Designing a minibinder against At5g22580

The target is the stress-response A/B barrel domain-containing protein At5g22580.

Target sequence: MATSGFKHLVVVKFKEDTKVDEILKGLENLVSQIDTVKSFEWGEDKESHDMLRQGFTHAFSMTFENKDGYVAFTSHPLHVEFSAAFTAVIDKIVLLDFPVAAVKSSVVATP

Starting binder sequence: GRRERSARVEGFRAYLYMIEDDDSVTFIGELYDPNGNLVYDYDVTLPKSPDSSKNELIFALKYKILLNAREQAVKEYRRRQ

Co-folded model of the target and the binder:
Amino acid sequence: MATSGFKHLVVVKFKEDTKVDEILKGLENLVSQIDTVKSFEWGEDKESHDMLRQGFTHAFSMTFENKDGYVAFTSHPLHVEFSAAFTAVIDKIVLLDFPVAAVKSSVVATP
Amino acid sequence: GRRERSARVEGFRAYLYMIEDDDSVTFIGELYDPNGNLVYDYDVTLPKSPDSSKNELIFALKYKILLNAREQAVKEYRRRQ
């Protein structure tokens, strides 16, 4: 089954002394409880030149089947609760929410 | 201080309030259906940031949550009609 998808992309720098592992665990628990999230991945950027990275350290990516799935996720009571804890520990954030555009043969992964 | 923002779509009314105290900021979101029933809400208190632009960012994020909830509620309301 091919999906057009909707992406929730978050790039952050956490405040100093943030227990990032605890935040990530909380986010993984949240995602596991909301079935509209089709995929979730995150990473810490240790590769980019400082000027290009601009101080951001982590990125999180969630994919939904469509915008309705994203809307259900963000308005979910558990997300509202988690987002309060999350916003308390971020230093800065970039947030991008968009329908996935096809880029080079990525859609051929299905039979 | 106190700050509010409101919007109306298809008879639904969304209200977001930001209430600042000395050390904290509280965000209250409320969503009413066309019949005036409260159908979605939240009440969240966070430590206040000395950087006012950060409080504005959080306000915008909380507002988006409320508008997403409205989008869902409008669809559900239409389905039941």

All structures and outcomes here are computed, with each substitution's effect inferred from a predicted complex and none measured.

1. N68A/A69G makes the modelled interaction stronger, and this variant replaces the starting design as the incumbent. Binder Asn68, in the helix, lies against target Val71 and hydrogen-bonds to Thr74. Alanine gives up that bond but nestles against target Val71, Thr74 and Ser75, while binder Lys64 and Gln72 gain packing. Binder position 69 only grazes target Ser75 before and after. Smaller residues may let the helix sit closer, though neither substitution can be credited alone.

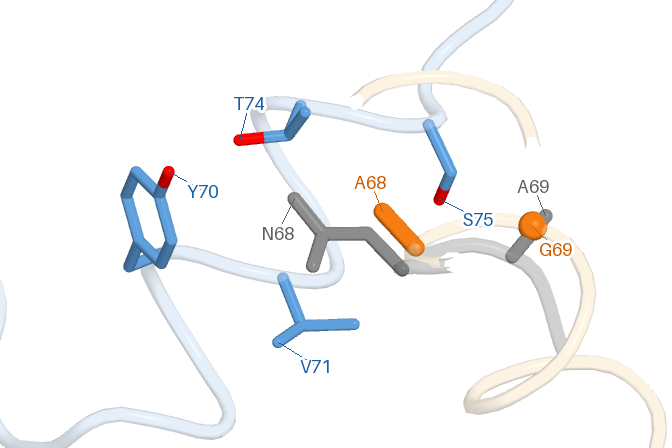
N68A/A69G beside target Tyr70, Val71, Thr74 and Ser75, with old side chains gray, new ones orange and target residues blue. Throughout, dashed lines are the polar contacts of just the one model drawn; only those that persist from model to model count as bonds in the text.

2. With Y40R/K54T/K64G, the modelled interaction gets weaker, and the incumbent stays. Binder Tyr40, on the fourth strand, rests on target Ser75 and hydrogen-bonds to its backbone, whereas arginine hardly engages it. In the binder helix, Gly64 loses lysine's contacts with target Tyr70 and Leu95. These losses seem to outweigh any benefit from binder Thr54, which removes a positive charge near target Lys15 and bonds to the backbone of target Asp91.

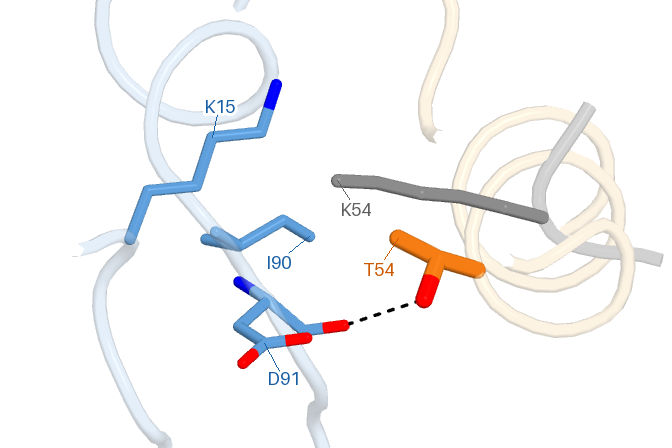
K54T with target Lys15, Ile90 and Asp91.

3. L46K weakens the modelled interaction sharply and is dropped. Binder Leu46, on the fourth strand, sits against target Ala84. The variant cannot be placed reliably, so its contacts are unknown, but a charged side chain is plausibly a poor partner for alanine's methyl group.

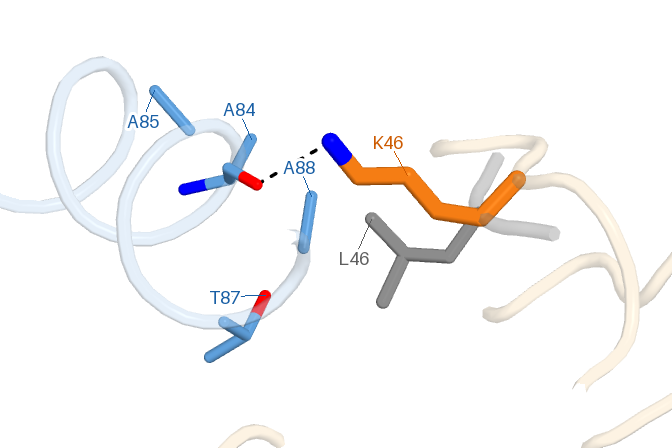
L46K near target Ala84, Ala85, Thr87 and Ala88.

4. K62N/K75H leaves the modelled interaction far weaker than the incumbent's. In the binder helix, Lys62 hydrogen-bonds to target Ser83, and Lys75 forms a salt bridge with target Asp68. Asparagine is shorter and histidine mostly uncharged, so both links may suffer, although no dependable complex emerges to confirm this.

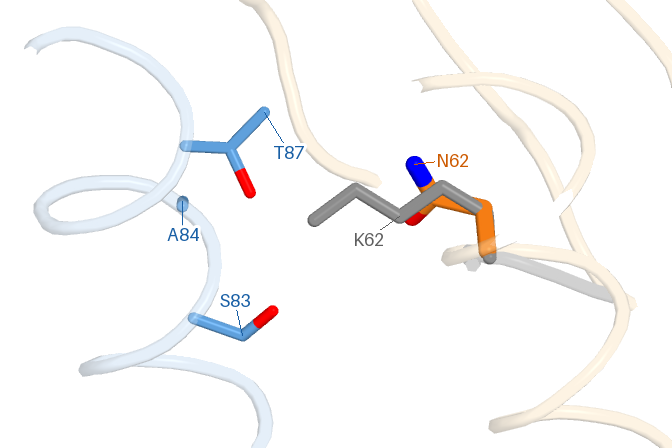
K62N alongside target Ser83, Ala84 and Thr87.

5. Y40Q/I65S gives a much weaker modelled interaction and is set aside. The binder loses both the ring that covers target Ser75 and the helical Ile65 that leans on target His79. Reduced nonpolar packing is a reasonable explanation, but the variant's placement is too uncertain to show it.

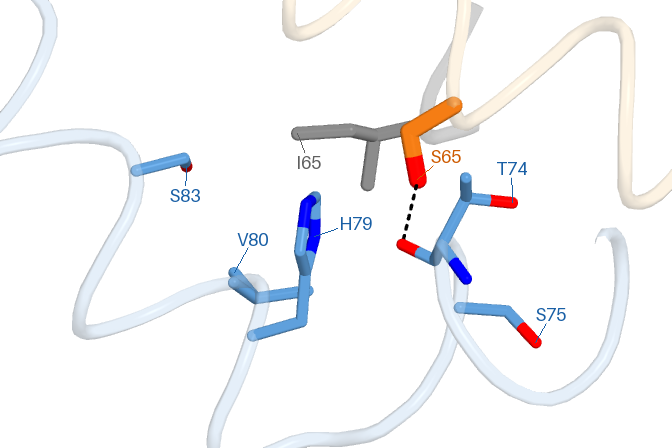
I65S among target Thr74, Ser75, His79, Val80 and Ser83.

6. Under I65V, the modelled interaction weakens, so isoleucine is retained. Valine keeps the branched, nonpolar character but is one carbon smaller, and it only brushes target Thr74, His79 and Val80. It appears too short to reproduce isoleucine's fit against the histidine ring.

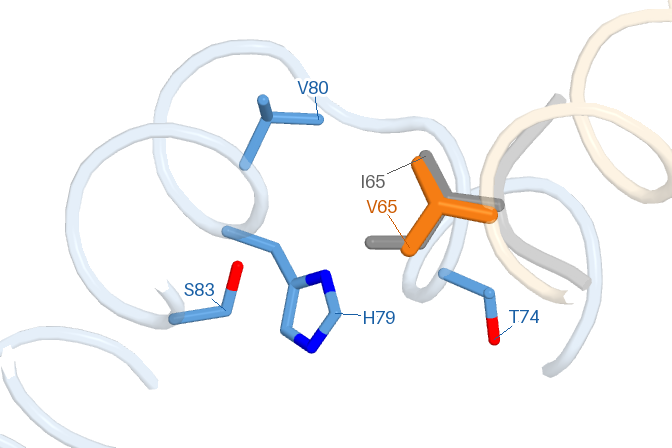
I65V with target Thr74, His79, Val80 and Ser83.

7. A68V makes the modelled interaction far weaker and is not kept. Binder Ala68 already fits against target Val71, Thr74 and Ser75. Valine's additional methyl groups probably crowd this meeting of two helices, though the prediction offers no trustworthy arrangement to inspect.

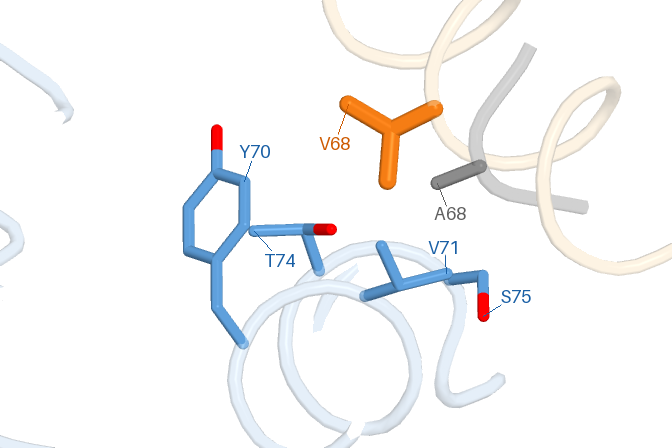
A68V facing target Tyr70, Val71, Thr74 and Ser75.

8. After E71I/K75R, the modelled interaction is much weaker, and the incumbent stands. Binder Glu71 touches target Val71 and lies near the like-charged Asp68, the target partner of binder Lys75. Isoleucine removes that repulsion but cannot form the salt bridge to target Lys67 seen in the starting design, while arginine keeps its predecessor's charge in a different shape. Without a reliable complex, the cause remains open.

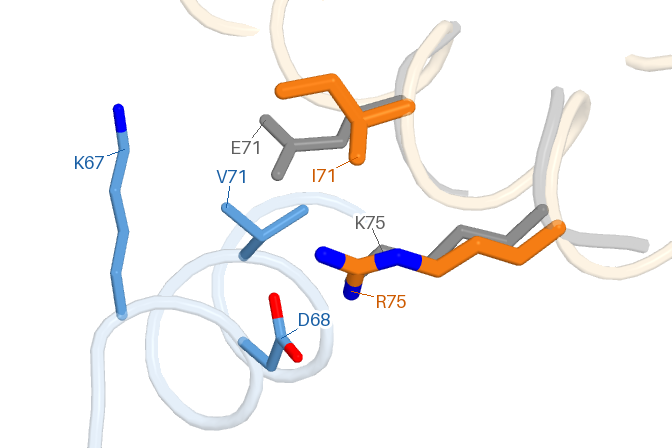
E71I/K75R laid onto the earlier design's pose, with target Lys67, Asp68 and Val71.

9. V44F/I65Q/A68S greatly weakens the modelled interaction and is discarded. On the binder strand, a bulky ring replaces Val44 next to target Ala84. In the helix, polar groups replace the side chains that meet target His79 and the patch around Thr74. Crowding or buried polarity could be responsible, but the new contacts cannot be established.

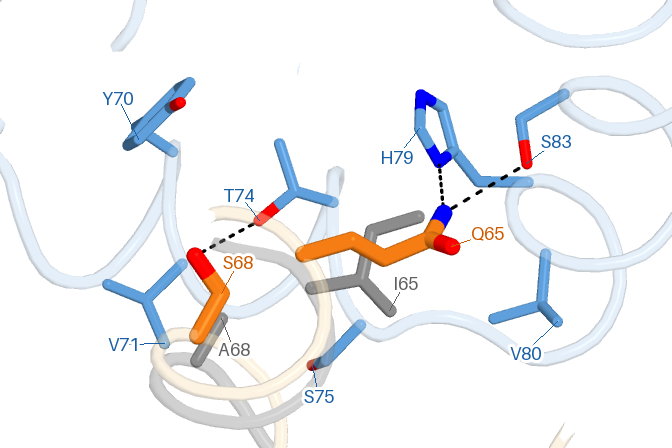
I65Q/A68S with target residues including Val71, Thr74, Ser75 and His79.

10. K62E/G69N/K75H yields a far weaker modelled interaction, leaving the incumbent in place. The binder's hydrogen-bond donor to target Ser83 becomes an acid, its glycine near target Ser75 gains a side chain, and its partner for target Asp68 loses most of its charge. Any of these might explain why the variant finds no convincing position.

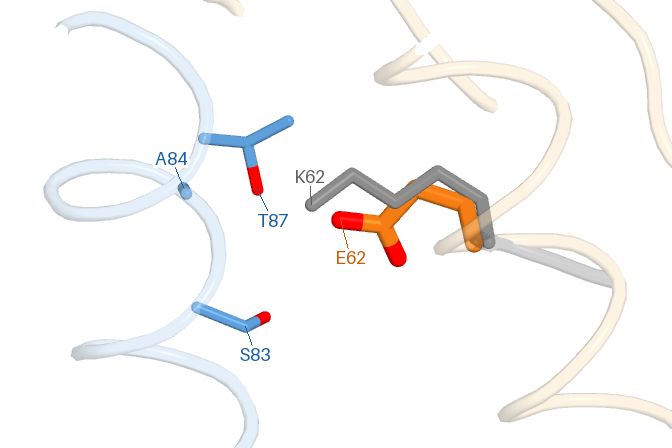
K62E near target Ser83, Ala84 and Thr87.

11. With Y40R/K64Q/I65F, the modelled interaction becomes much weaker, and nothing is carried forward. The round alters the binder's contacts with target Ser75, with Tyr70 and Leu95, and with His79. Phenylalanine is nonpolar but may be too broad for isoleucine's space; the uncertain complex does not separate this from the other changes.

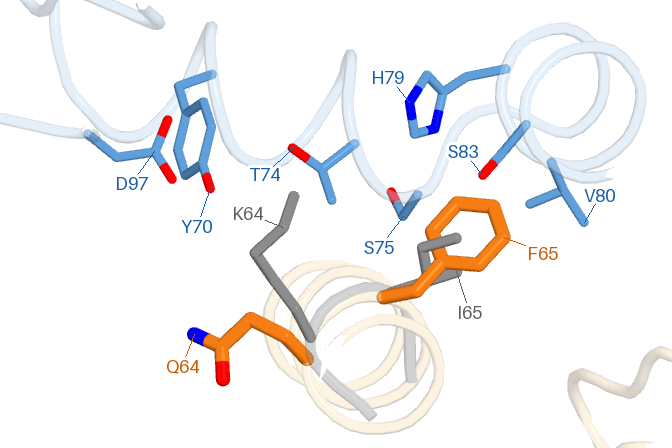
K64Q/I65F laid onto the earlier design's pose, with target residues including Tyr70, His79 and Asp97.

12. Y40F/I65A weakens the modelled interaction severely and is rejected. Phenylalanine keeps the ring of binder Tyr40 but lacks a hydroxyl for the backbone of target Ser75, and alanine offers little reach toward target His79. Both deletions may matter, though no reliable geometry is available.

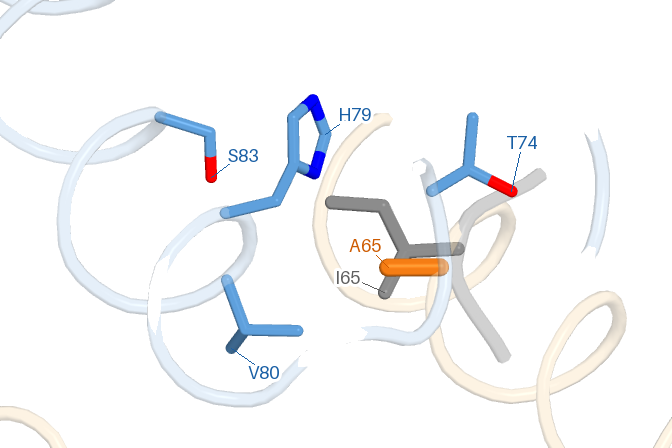
I65A beside target Thr74, His79, Val80 and Ser83.

13. K64N leaves the modelled interaction essentially unchanged, and the incumbent keeps lysine. Binder Lys64 hydrogen-bonds to target Tyr70 and lies along Leu95, whereas asparagine merely skims target Tyr70, Thr74 and Asp97. The lysine's contacts therefore seem to contribute little on balance, perhaps because ordering a flexible side chain has its own cost.

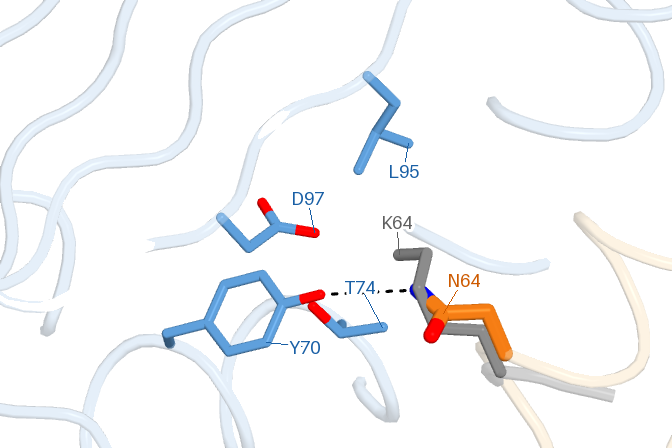
K64N with target Tyr70, Thr74, Leu95 and Asp97.

14. K62Q/A68N/Q72L produces a weaker modelled interaction and is not adopted. Binder Asn68 hydrogen-bonds to target Tyr70 and Thr74, but of alanine's packing it retains only target Val71. Binder Gln62 loses the bond to target Ser83, and Leu72 loses glutamine's close fit against target Val71 and Ala72. The new bonds apparently do not repay the looser contact along the helix.

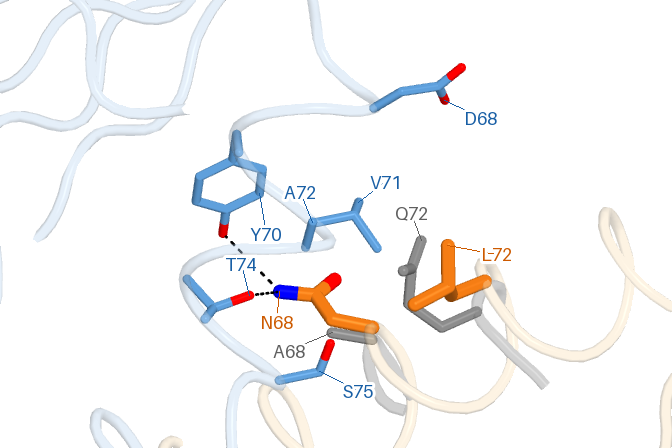
A68N/Q72L with target residues including Tyr70, Val71, Ala72 and Thr74.

15. L61I strengthens the modelled interaction and joins the incumbent. Binder Leu61, in the helix, makes only glancing contact with target Thr87 and Leu95. Isoleucine branches nearer the backbone and settles against target Thr87. That fit probably explains the gain, which comes even though binder Lys64 loses its packing against target Leu95.

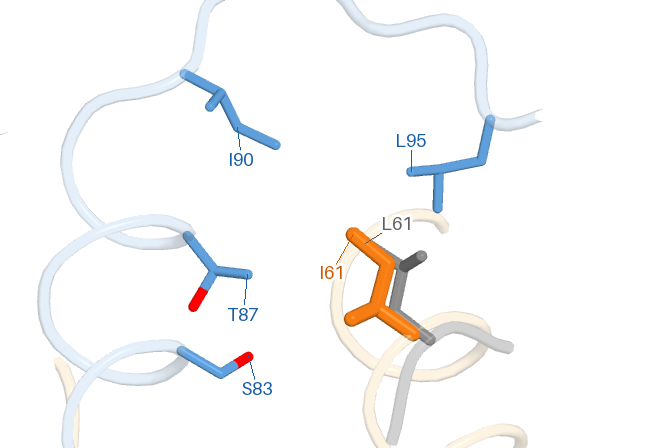
L61I among target Ser83, Thr87, Ile90 and Leu95.

16. Following I65N, the modelled interaction is far weaker, so the incumbent is unchanged. An amide replaces the binder's hydrocarbon contact with target His79, and the variant has no well-defined placement. In this setting, asparagine may sacrifice packing without finding a compensating hydrogen bond.

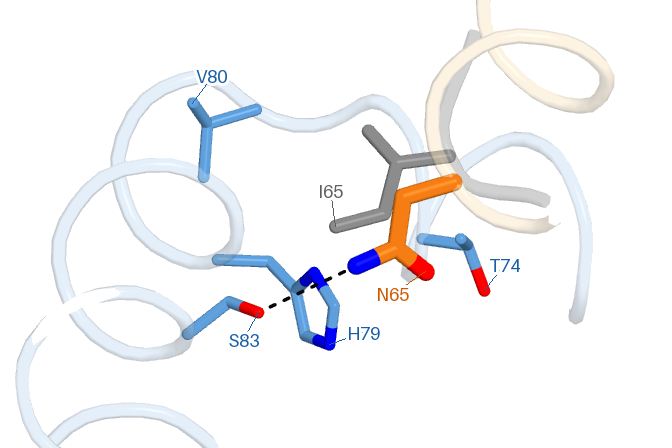
I65N near target Thr74, His79, Val80 and Ser83.

17. K54T/K62Q/I65N makes the modelled interaction stronger, and all three substitutions enter the incumbent. Binder Asn65 exchanges isoleucine's contact with target His79 for packing against Val80 and a hydrogen bond to Ser83. Binder Gln62 bonds to that same serine and to the backbone of target Val80. Binder Thr54 trades lysine's salt bridge with target Asp91 for a hydrogen bond to target Lys15 and contact with Ala88. Since I65N alone is strongly unfavorable, its effect depends on its companions, plausibly through a shared polar network around target Ser83.

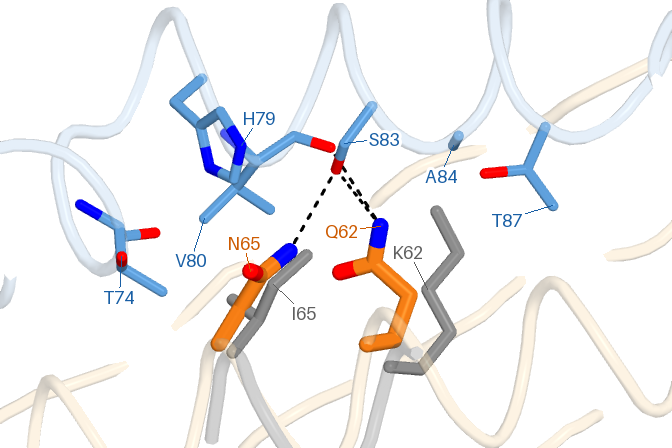
K62Q/I65N with target residues including His79, Val80, Ser83 and Ala84.

18. Y40T/I58K renders the modelled interaction much weaker and is dropped. Binder Thr40 has no stable contact to replace tyrosine's hold on target Ser75. Binder Ile58, in the helix, covers target Ala84, Thr87 and Ala88, while lysine keeps only Thr87. Binder Tyr42 and Val44 also lose their packing against target Val80, suggesting that the disturbance spreads along the strand.

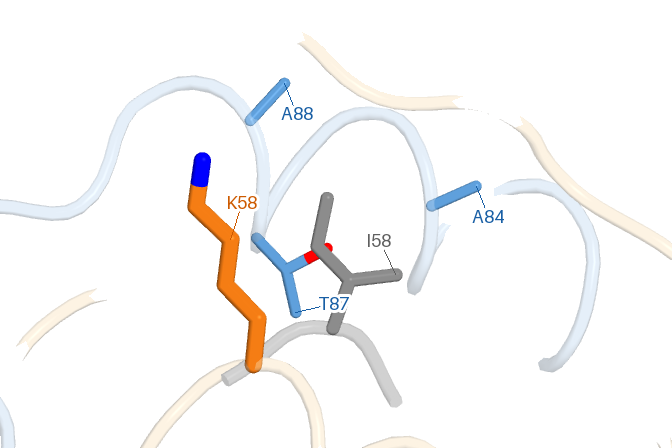
I58K beside target Ala84, Thr87 and Ala88.

The best design overall comes from round 17 and carries K54T/L61I/K62Q/I65N/N68A/A69G. Its interface is predicted with confidence, and its modelled interaction is far stronger than that of the starting design.

Final binder sequence: GRRERSARVEGFRAYLYMIEDDDSVTFIGELYDPNGNLVYDYDVTLPKSPDSSTNELIFAIQYKNLLAGREQAVKEYRRRQ

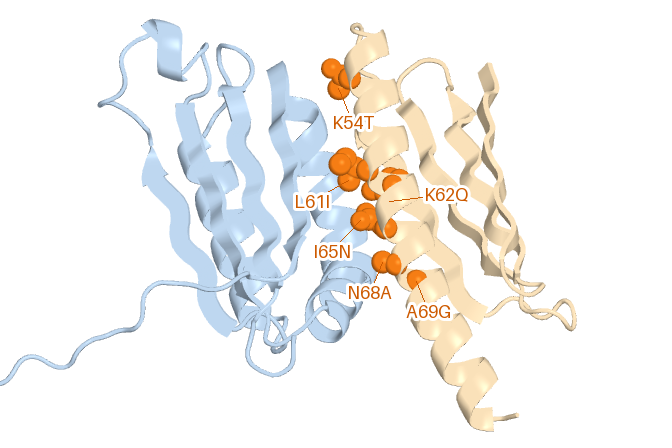
The whole final complex, with the target pale blue, the binder pale orange and side chains that differ from the start as orange spheres.

Against this target, the predictions favor a helix and a strand fitted closely to a largely helical surface. On the binder strand, Tyr40 supplies a ring and a hydrogen bond to target Ser75, while Tyr42, Val44 and Leu46 offer nonpolar surface to target Val80, Ala84 and Ala85. In the binder helix, Leu57 and Ile58 extend this packing around target Thr87, and isoleucine is preferred to leucine at position 61. Binder position 68 favors a small residue, with alanine faring far better than valine.

Binder position 65 favors either isoleucine against target His79 or, better, asparagine accompanied by binder Gln62 and Thr54. The best design also keeps binder Glu71 and Lys75 paired with target Lys67 and Asp68, and binder Gln72 against target Val71, although none is tested alone. Binder position 64 tolerates asparagine. The predictions argue against lysine at binder position 46, added bulk at 68, and a shorter or polar residue at 65 without supporting changes. Every variant that replaces binder Tyr40 also fares worse, though always alongside other substitutions.